# Pairing a minibinder with the exposed strands of a beta helix

An exposed β-strand poses a particular chemical problem. Its backbone amides and carbonyls can already hydrogen-bond to water, so a binder must replace that water with well-aligned partners while fitting its side chains among those of the target. Here the strands belong to a right-handed beta helix domain-containing protein from Bacillota, and the partner is a 76-residue minibinder. All structures and binding outcomes described here are computed rather than measured.

Target sequence: MAVINVTPQMDITALIASNNVNEGDILLLEEGIYFQAVNVSKNYIRIIAKGPGVILYGKGTLSAAFTLSDVTGVAIEGIKIRHYSNNGILIESGSGNRIIDNKINNMISDGIAVVSSSGNLVWKK

Starting binder: DRVEERLAADFIRLGKDGTVVIGSTDSDEKLMVDSKRGIVTLFDDKGNPVPYRLRPKSSSLDPDNPPVLEKLSPDE

The predicted pose of the binder on its target:
Amino acid sequence: MAVINVTPQMDITALIASNNVNEGDILLLEEGIYFQAVNVSKNYIRIIAKGPGVILYGKGTLSAAFTLSDVTGVAIEGIKIRHYSNNGILIESGSGNRIIDNKINNMISDGIAVVSSSGNLVWKK
Amino acid sequence: DRVEERLAADFIRLGKDGTVVIGSTDSDEKLMVDSKRGIVTLFDDKGNPVPYRLRPKSSSLDPDNPPVLEKLSPDE
């Protein structure tokens, strides 16, 4: 298990897919505004906000902040998500994913959409 | 023969394809979501899981209506 510090300039989708990120690793997002649509392609990745100033911003054009496609055991924690056109977070297939302490303020679209998936925890503290 | 408990939950939407959408709410919410089986599991005051089957309201075609949550028996 490694803790990888992530800045807004880093491509999180590509980072997760790279050989530098392994299952069980923690991506610790430093504060800032991320203009990204993140696709999570590995199991057991934990994406955690370092502080309250971590914002994913879709500008009304990006579809979802996080898409978890056919993955298991992924966690998305403590992140503010704003202005995505479809979903804040999309879970499609897979199982056992956890969505904890996120603030999703989408004026255009749904909050958390769960498609063909089981064992998912949603917890708004 | 079972007594079924039904709840209305306005923070949950159920799509025609079985997609479950969890929206914003002002209160703490903790739930497990199984959109394959159309089941959400809430937690009682002691922290015990209580599974519910999602049902669309039969009296409305409006996709924005919250579903009815029907409590499942322990055998399910």

In the starting model, binder strand 2 pairs with target Ile112 and Val114, while binder strand 3 pairs with target Asn120, Val122 and Lys124. Every edit is to the binder, and each trial begins from the baseline, the best design so far.

## Trial 1

Are Gly15→Arg and Asn65→Gln likely to reinforce the interaction with the target?

Yes, it is likely reinforced. Gly15, in binder strand 1, has no lasting target contact, whereas arginine forms a salt bridge with target Asp110. Loop position 65 stays out of contact, so the new charge pair is the probable cause, although the edits are not tested separately. Both enter the baseline.

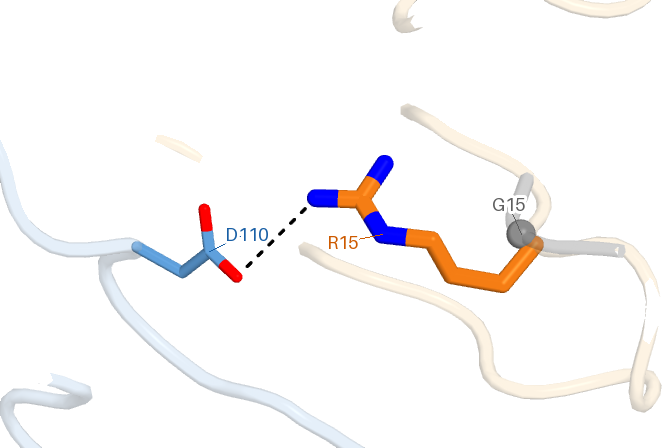
Gly15→Arg beside target Asp110, with the old side chain gray, the new one orange and target residues blue. The close-ups each come from a single predicted structure, whose polar contacts are dashed; some don't hold up in repeat predictions, and the text doesn't count them.

## Trial 2

What do Ile22→Glu and Val33→Phe mean for target engagement?

Probably far weaker engagement, with no reliable bound arrangement. In the baseline, Ile22 in strand 2 rests against target Val122, and Val33 in strand 3 against target Val114. Burying a carboxylate could be costly at the first site, and a ring could crowd the second. The baseline stands.

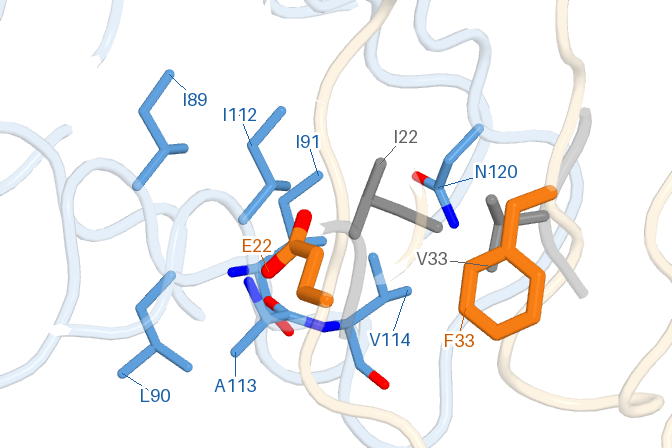
Val33→Phe and Ile22→Glu laid onto the earlier design's pose, near target Ile112, Ala113, Val114 and Asn120.

## Trial 3

How would you characterise the effect of Asp28→Tyr and Ser35→Asn on binding?

Unfavourable: predicted binding suffers greatly, and neither edit is kept. Binder loop residue 28 shifts its contact from target Lys125 to Val122. Asn35 retains serine's hydrogen bonds to the backbone of target Val114, Ser116 and Ser117 and also touches Val115, while binder Met32 loses contact with target Asn120. The larger side chains may strain the fit, but the contacts do not clearly explain so large a loss.

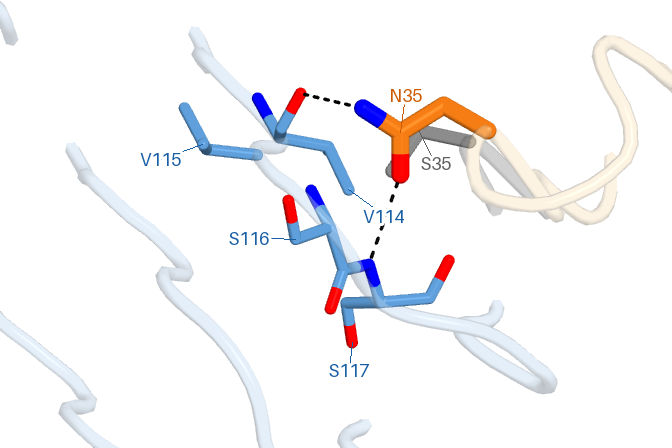
Ser35→Asn beside target Val114, Val115, Ser116 and Ser117.

## Trial 4

Should you expect Val21→Tyr, Gly23→Ser and Glu29→Leu to leave binding intact, or change it?

They are predicted to leave it about the same. Tyr21, in strand 2, lies against target Asp110 and Ala113 as valine does, and loop residue 23 still only grazes target Gly111. Leu29, in strand 3, keeps the backbone hydrogen bond to target Lys124 and adds no packing. The baseline is unchanged.

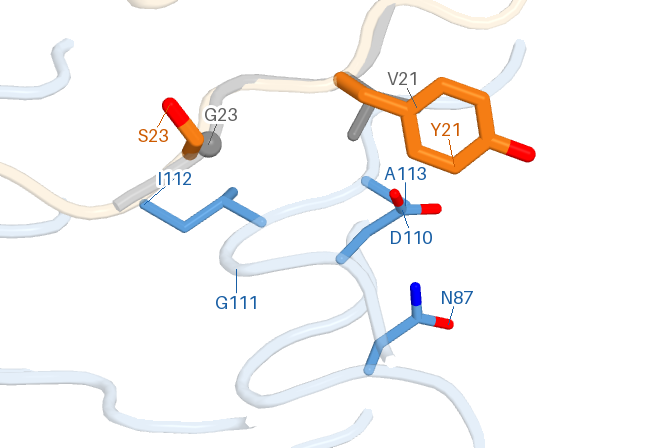
Val21→Tyr and Gly23→Ser near target Asp110, Gly111 and Ala113.

## Trial 5

Is it true that Arg15→Gln and Leu31→Ile would leave binding unaffected?

No, predicted binding drops sharply. Neutral glutamine gives up the salt bridge with target Asp110. In strand 3, Ile31 keeps its backbone bond to target Val122 but loses leucine's packing there, and binder Met32 parts from target Asn120. Lost charge pairing and looser packing may both contribute, and the edits are discarded.

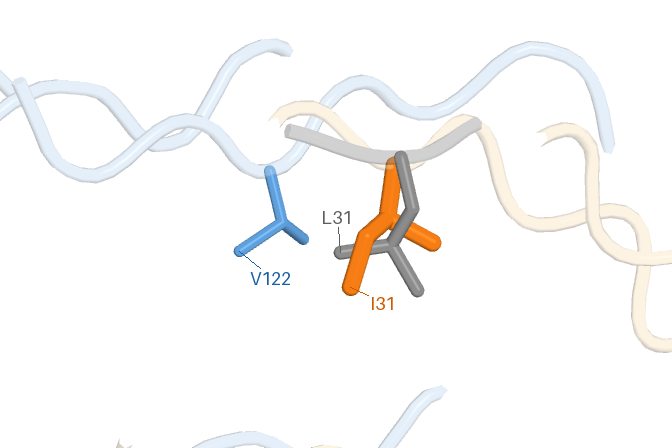
Leu31→Ile beside target Val122.

## Trial 6

Is the interaction likely to be reinforced by Asp28→Pro, Glu29→Phe and Ile39→Thr?

Yes, likely reinforced. Phe29 keeps the backbone bond to target Lys124 and adds packing against Val122 and Lys124, whose aliphatic carbons suit a ring. Pro28 touches target Lys125 as aspartate does and may stiffen the loop, while position 39 in strand 4 stays out of contact.

Elsewhere, binder Asp34 gains a hydrogen bond to target Ser118, Leu31 stops packing against target Val122, and Val33 loses some hydrogen bonding to target Asn120. The ring is a plausible, though unisolated, source of the gain. All three edits join the baseline.

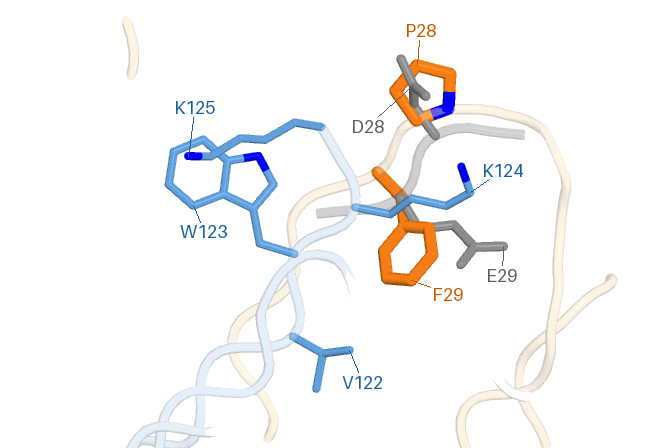
Glu29→Phe and Asp28→Pro beside target Val122, Trp123, Lys124 and Lys125.

## Trial 7

What consequence would you predict for target engagement from Val20→Ile and Asp75→Gly?

Probably much weaker engagement. Residue 20, in strand 2, still pairs with the backbone of target Val114, and loop residue 75 remains out of contact. Binder Pro28 loses target Lys125, while Val33 gains a backbone bond to target Gly119. These small shifts leave the size of the loss unexplained. Neither edit is retained.

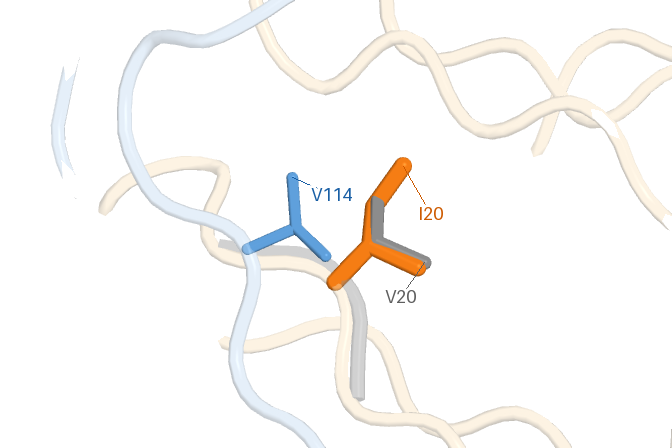
Val20→Ile beside target Val114.

## Trial 8

What effect do Pro28→Met, Phe29→Ser and Lys30→Phe have on binding?

A strongly unfavourable one is predicted, and the binder finds no dependable placement. In the baseline these residues cover the target from Leu121 to Lys125, with binder Lys30 lying against target Leu121 and Trp123. Serine cannot supply a ring's nonpolar surface, and losing proline may loosen the loop, but the blame cannot be divided. The baseline stays.

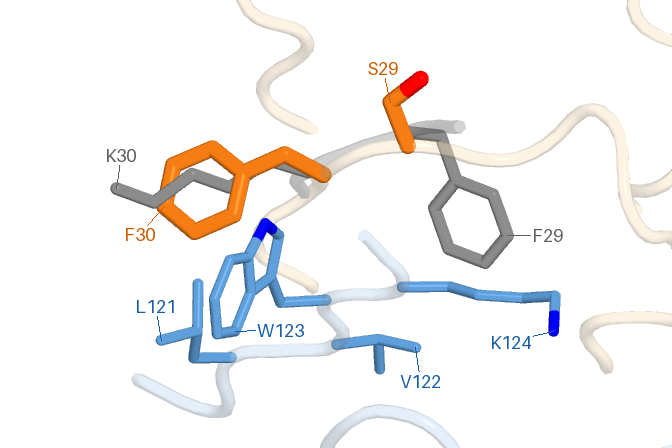
Phe29→Ser and Lys30→Phe beside target Leu121, Val122, Trp123 and Lys124.

## Trial 9

Should Val20→Ala and Asp26→Leu leave binding intact, or change it?

They are expected to change it for the worse, and are not kept. Ala20 preserves the backbone bond to target Val114, and loop residue 26 still only brushes target Lys124. Binder Val21 loses target Ala113, although Leu31 regains target Val122. Alanine's lower preference for β-strands may make strand 2 less steady.

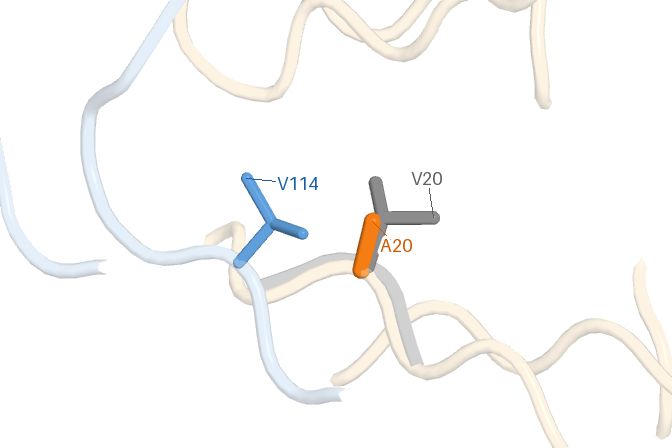
Val20→Ala beside target Val114.

## Trial 10

Would Phe29→Pro, Ser58→Gly and Ser59→Asp leave binding unaffected?

No, modelled binding falls steeply. Proline has no amide hydrogen and fits poorly in a paired strand. Position 29 loses its backbone bond and packing with target Lys124 and scarcely reaches Val122, while binder Pro28 loses target Lys125. Loop positions 58 and 59 remain off the interface, making Pro29 the likeliest cause. The baseline holds.

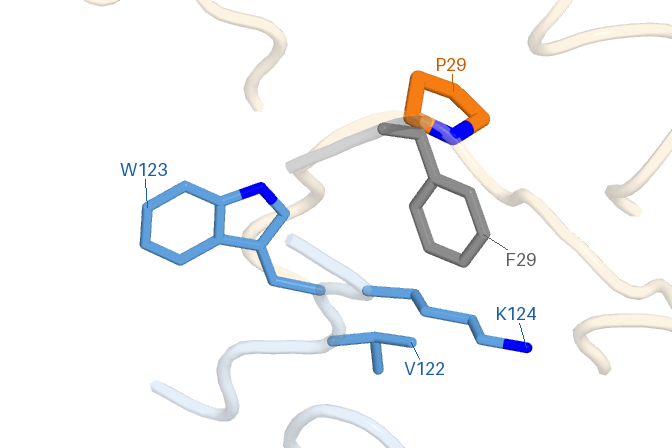
Phe29→Pro beside target Val122, Trp123 and Lys124.

## Trial 11

Are Thr25→Trp and Lys36→His likely to strengthen the interaction?

No, it is likely undermined. Loop residue 25 has only a glancing contact with target Lys124, before and after. His36, also in a loop, stays against target Ser116 and Ser117 and adds a hydrogen bond to the Ser116 backbone. The contacts do not explain the decline, though a new hydrogen bond need not repay the cost of displacing water. Both edits are dropped.

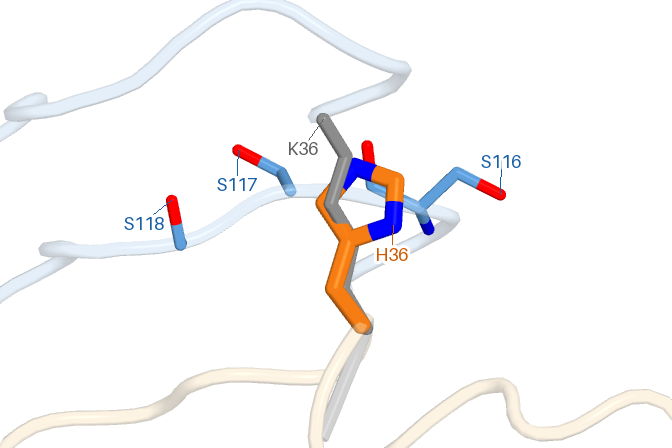
Lys36→His beside target Ser116, Ser117 and Ser118.

## Trial 12

What happens to target engagement with Val20→Phe, Ser27→Glu and Val33→His?

It probably becomes far weaker, and no trustworthy complex emerges. In the baseline, binder Val20 pairs with target Val114 and binder Val33 packs against it, whereas loop residue Ser27 merely skims target Lys124. Two rings probably fit poorly where compact valines meet the target. The baseline is retained.

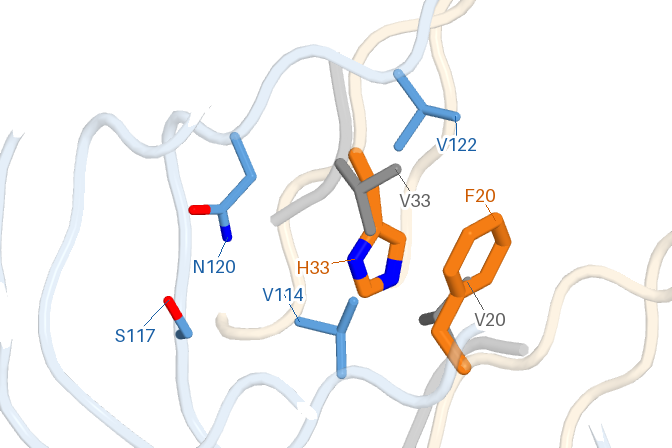
Val33→His and Val20→Phe near target Val114, Ser117, Asn120 and Val122.

## Trial 13

How would you describe the effect of Asp26→Glu and Leu31→Lys on binding?

Very unfavourable in the prediction, which yields no convincing bound position. The edit at 26 conserves charge at the fringe of the interface. Leu31, however, pairs with the backbone of target Val122, and lysine would bring a charge beside that nonpolar residue, making it the stronger suspect. Neither edit carries forward.

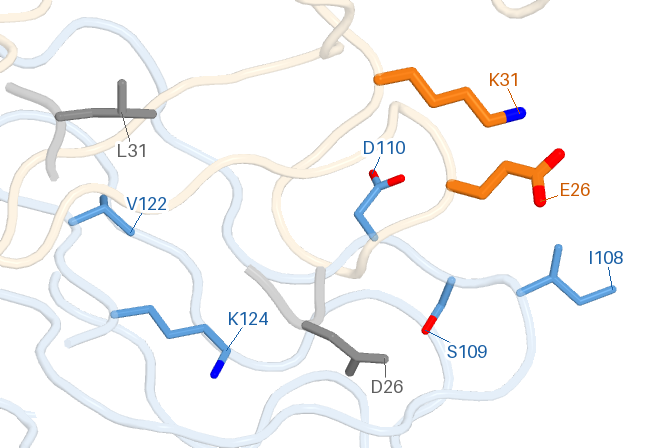
Leu31→Lys and Asp26→Glu laid onto the earlier design's pose, near target Asp110, Val122 and Lys124.

## Trial 14

Should you expect Ile22→Val, Lys30→Gln and Asp34→Ala to preserve binding, or change it?

Expect a large change for the worse, with the binder's placement left uncertain. Each edit shortens a contacting side chain: Ile22 meets target Val122, Lys30 meets target Leu121 and Trp123, and Asp34 hydrogen-bonds to target Ser118. Modest losses across strands 2 and 3 may add up. The baseline remains.

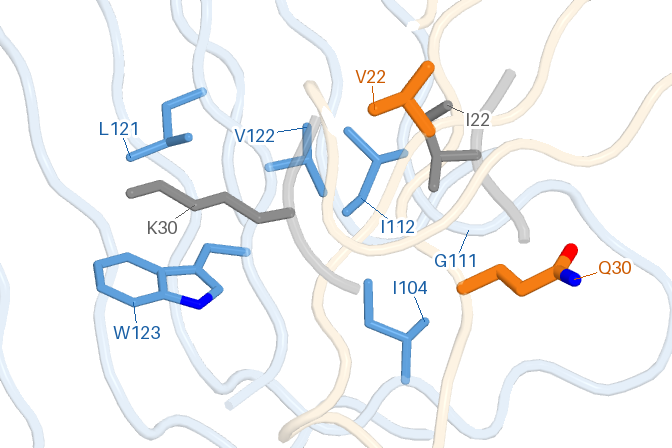
Lys30→Gln and Ile22→Val laid onto the earlier design's pose, near target Ile112, Leu121, Val122 and Trp123.

## Trial 15

Is it true that Gly18→Asn, Ile22→Thr and Ser24→Thr would leave binding as it is?

No, computed binding drops greatly. Thr22 adds hydrogen bonds to the target backbone at Gly111 and Ile112 but loses isoleucine's packing against Val122. Loop residue 24 trades its hydrogen bond to target Ile104 for packing, and Asn18 in strand 2 gains only a faint touch on target Val114. The added polar contacts apparently cannot replace what is lost, so the edits are set aside.

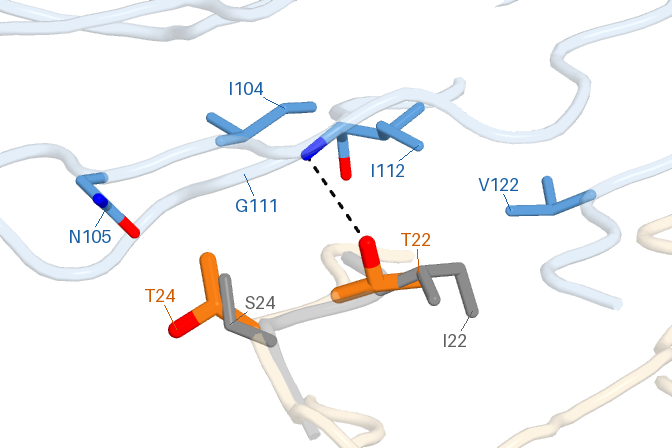
Ile22→Thr and Ser24→Thr near target Ile104, Gly111, Ile112 and Val122.

## Trial 16

Is the interaction likely to be reinforced by Val20→Leu, Pro28→Met and Leu31→Ile?

No, likely undermined, and the baseline stands. The three positions keep their respective contacts with target Val114, Lys125 and Val122. Ile31 adds packing against target Val122, as does binder Ile22 against target Ile112, but Val21 loses target Ala113. A shifted strand 2 or a looser loop might outweigh the gains, though the contacts do not settle this.

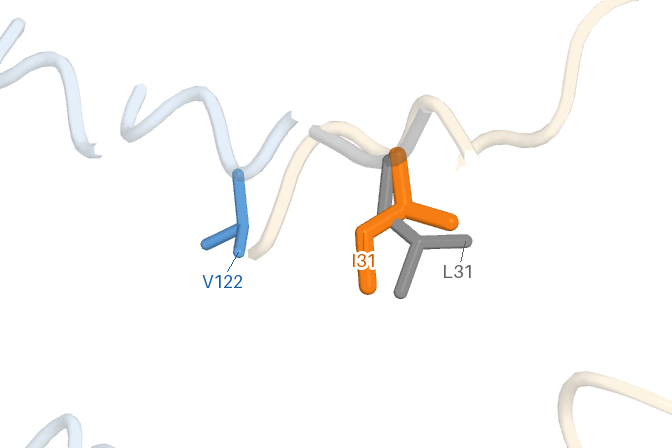
Leu31→Ile beside target Val122.

## Trial 17

What would you predict for target engagement after Pro28→Glu, Leu31→Gly and Lys36→Leu?

Probably much weaker engagement. Residue 28 still touches target Lys125, Gly31 still pairs with target Val122, and Leu36 stays against target Ser116 and Ser117. Nearby, however, binder Phe29 stops packing against target Lys124, and Asp34 loses its hydrogen bond to target Ser118. Adding glycine and removing proline may leave strand 3 too flexible. None of the edits is kept.

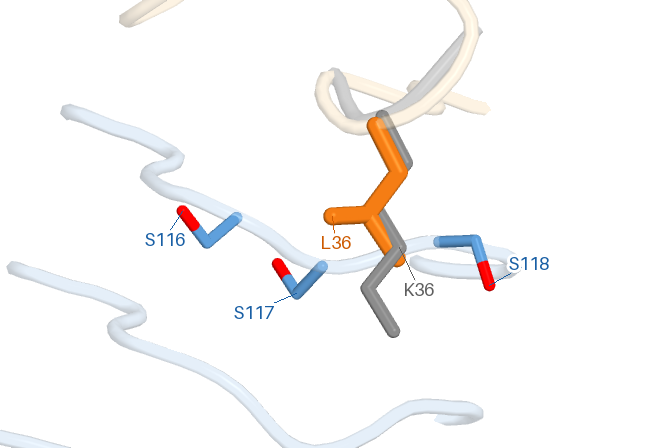
Lys36→Leu beside target Ser116, Ser117 and Ser118.

## Trial 18

How do Val20→Tyr and Val33→Met affect binding?

Unfavourably: predicted binding suffers badly. Both positions keep their backbone pairing, and Met33 adds a backbone bond to target Gly119. Yet binder Val21 loses target Ala113, and Asp34 and Ser35 lose hydrogen bonds to target Ser118 and Val114, respectively. The bulkier side chains may displace their neighbours. The baseline is unchanged.

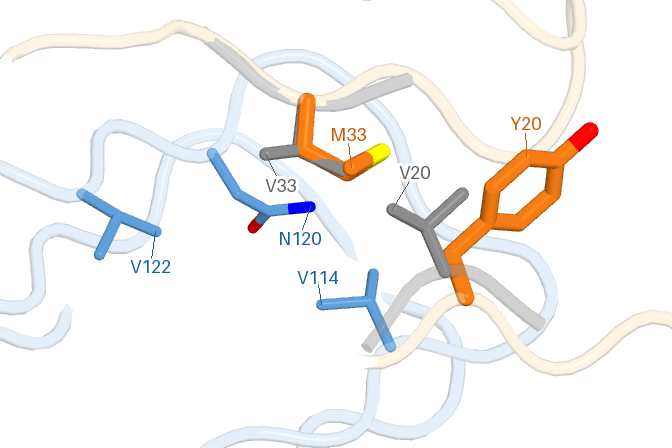
Val33→Met and Val20→Tyr near target Val114, Asn120 and Val122.

## Trial 19

Should Ile22→Asp, Phe29→His and Leu31→Ile leave binding intact, or change it?

They are predicted to make it far worse, and are not adopted. Asp22 loses isoleucine's hold on target Ile112 and Val122, and His29 keeps target Lys124 but loses Val122. Ile31 retains its backbone bond. Strand 2 slips by one residue, so binder Thr19 and Val21 now pair with target Val114 and Ile112. This suggests that nonpolar packing at position 22 helps set the strand's register.

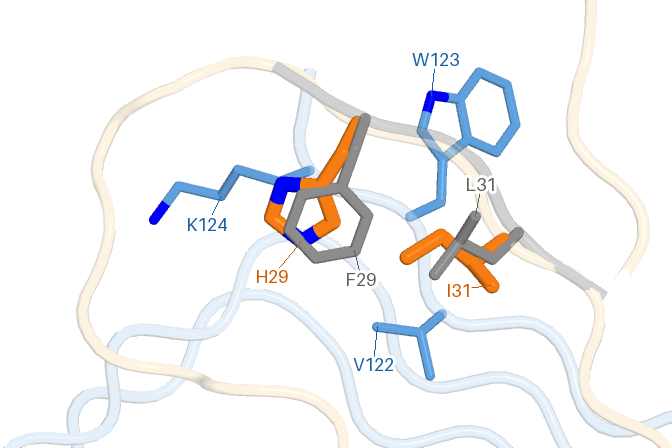
Phe29→His and Leu31→Ile beside target Val122, Trp123 and Lys124.

## What this target wants from a binder

The best design comes from trial 6 and carries Gly15→Arg, Asp28→Pro, Glu29→Phe, Ile39→Thr and Asn65→Gln. It is predicted to bind far better than the start, with a confidently modelled interface.

Final binder: DRVEERLAADFIRLRKDGTVVIGSTDSPFKLMVDSKRGTVTLFDDKGNPVPYRLRPKSSSLDPDQPPVLEKLSPDE

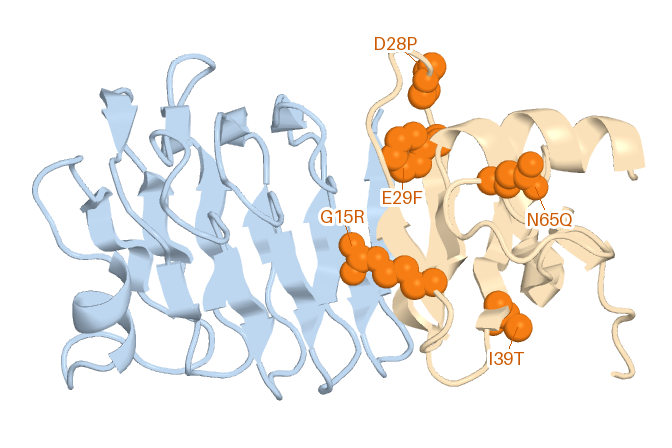
The whole final complex, with the target pale blue, the binder pale orange and side chains that differ from the start as orange spheres.

The predictions favour backbone pairing through binder positions 20 and 22 in one strand and 29, 31 and 33 in the other. The preferred side chains there are nonpolar and closely sized: Ile22 and Phe29 against target Val122, Val33 against target Val114, valine at 20 and leucine at 31.

Around this core, they favour arginine at 15 opposite target Asp110, proline at 28, and the long chain of Lys30 against target Leu121 and Trp123. Small polar residues complete the interface, with Ser24 and Ser35 bonding to the target backbone and Asp34 to target Ser118. Positions 21 and 23 appear more tolerant, on the evidence of one trial.

The predictions argue against polar or charged residues at 22, lysine or glycine at 31, proline at 29, added bulk at 33, and even conservative replacements at 20. Because every trial combines edits, these preferences for individual positions remain inferences.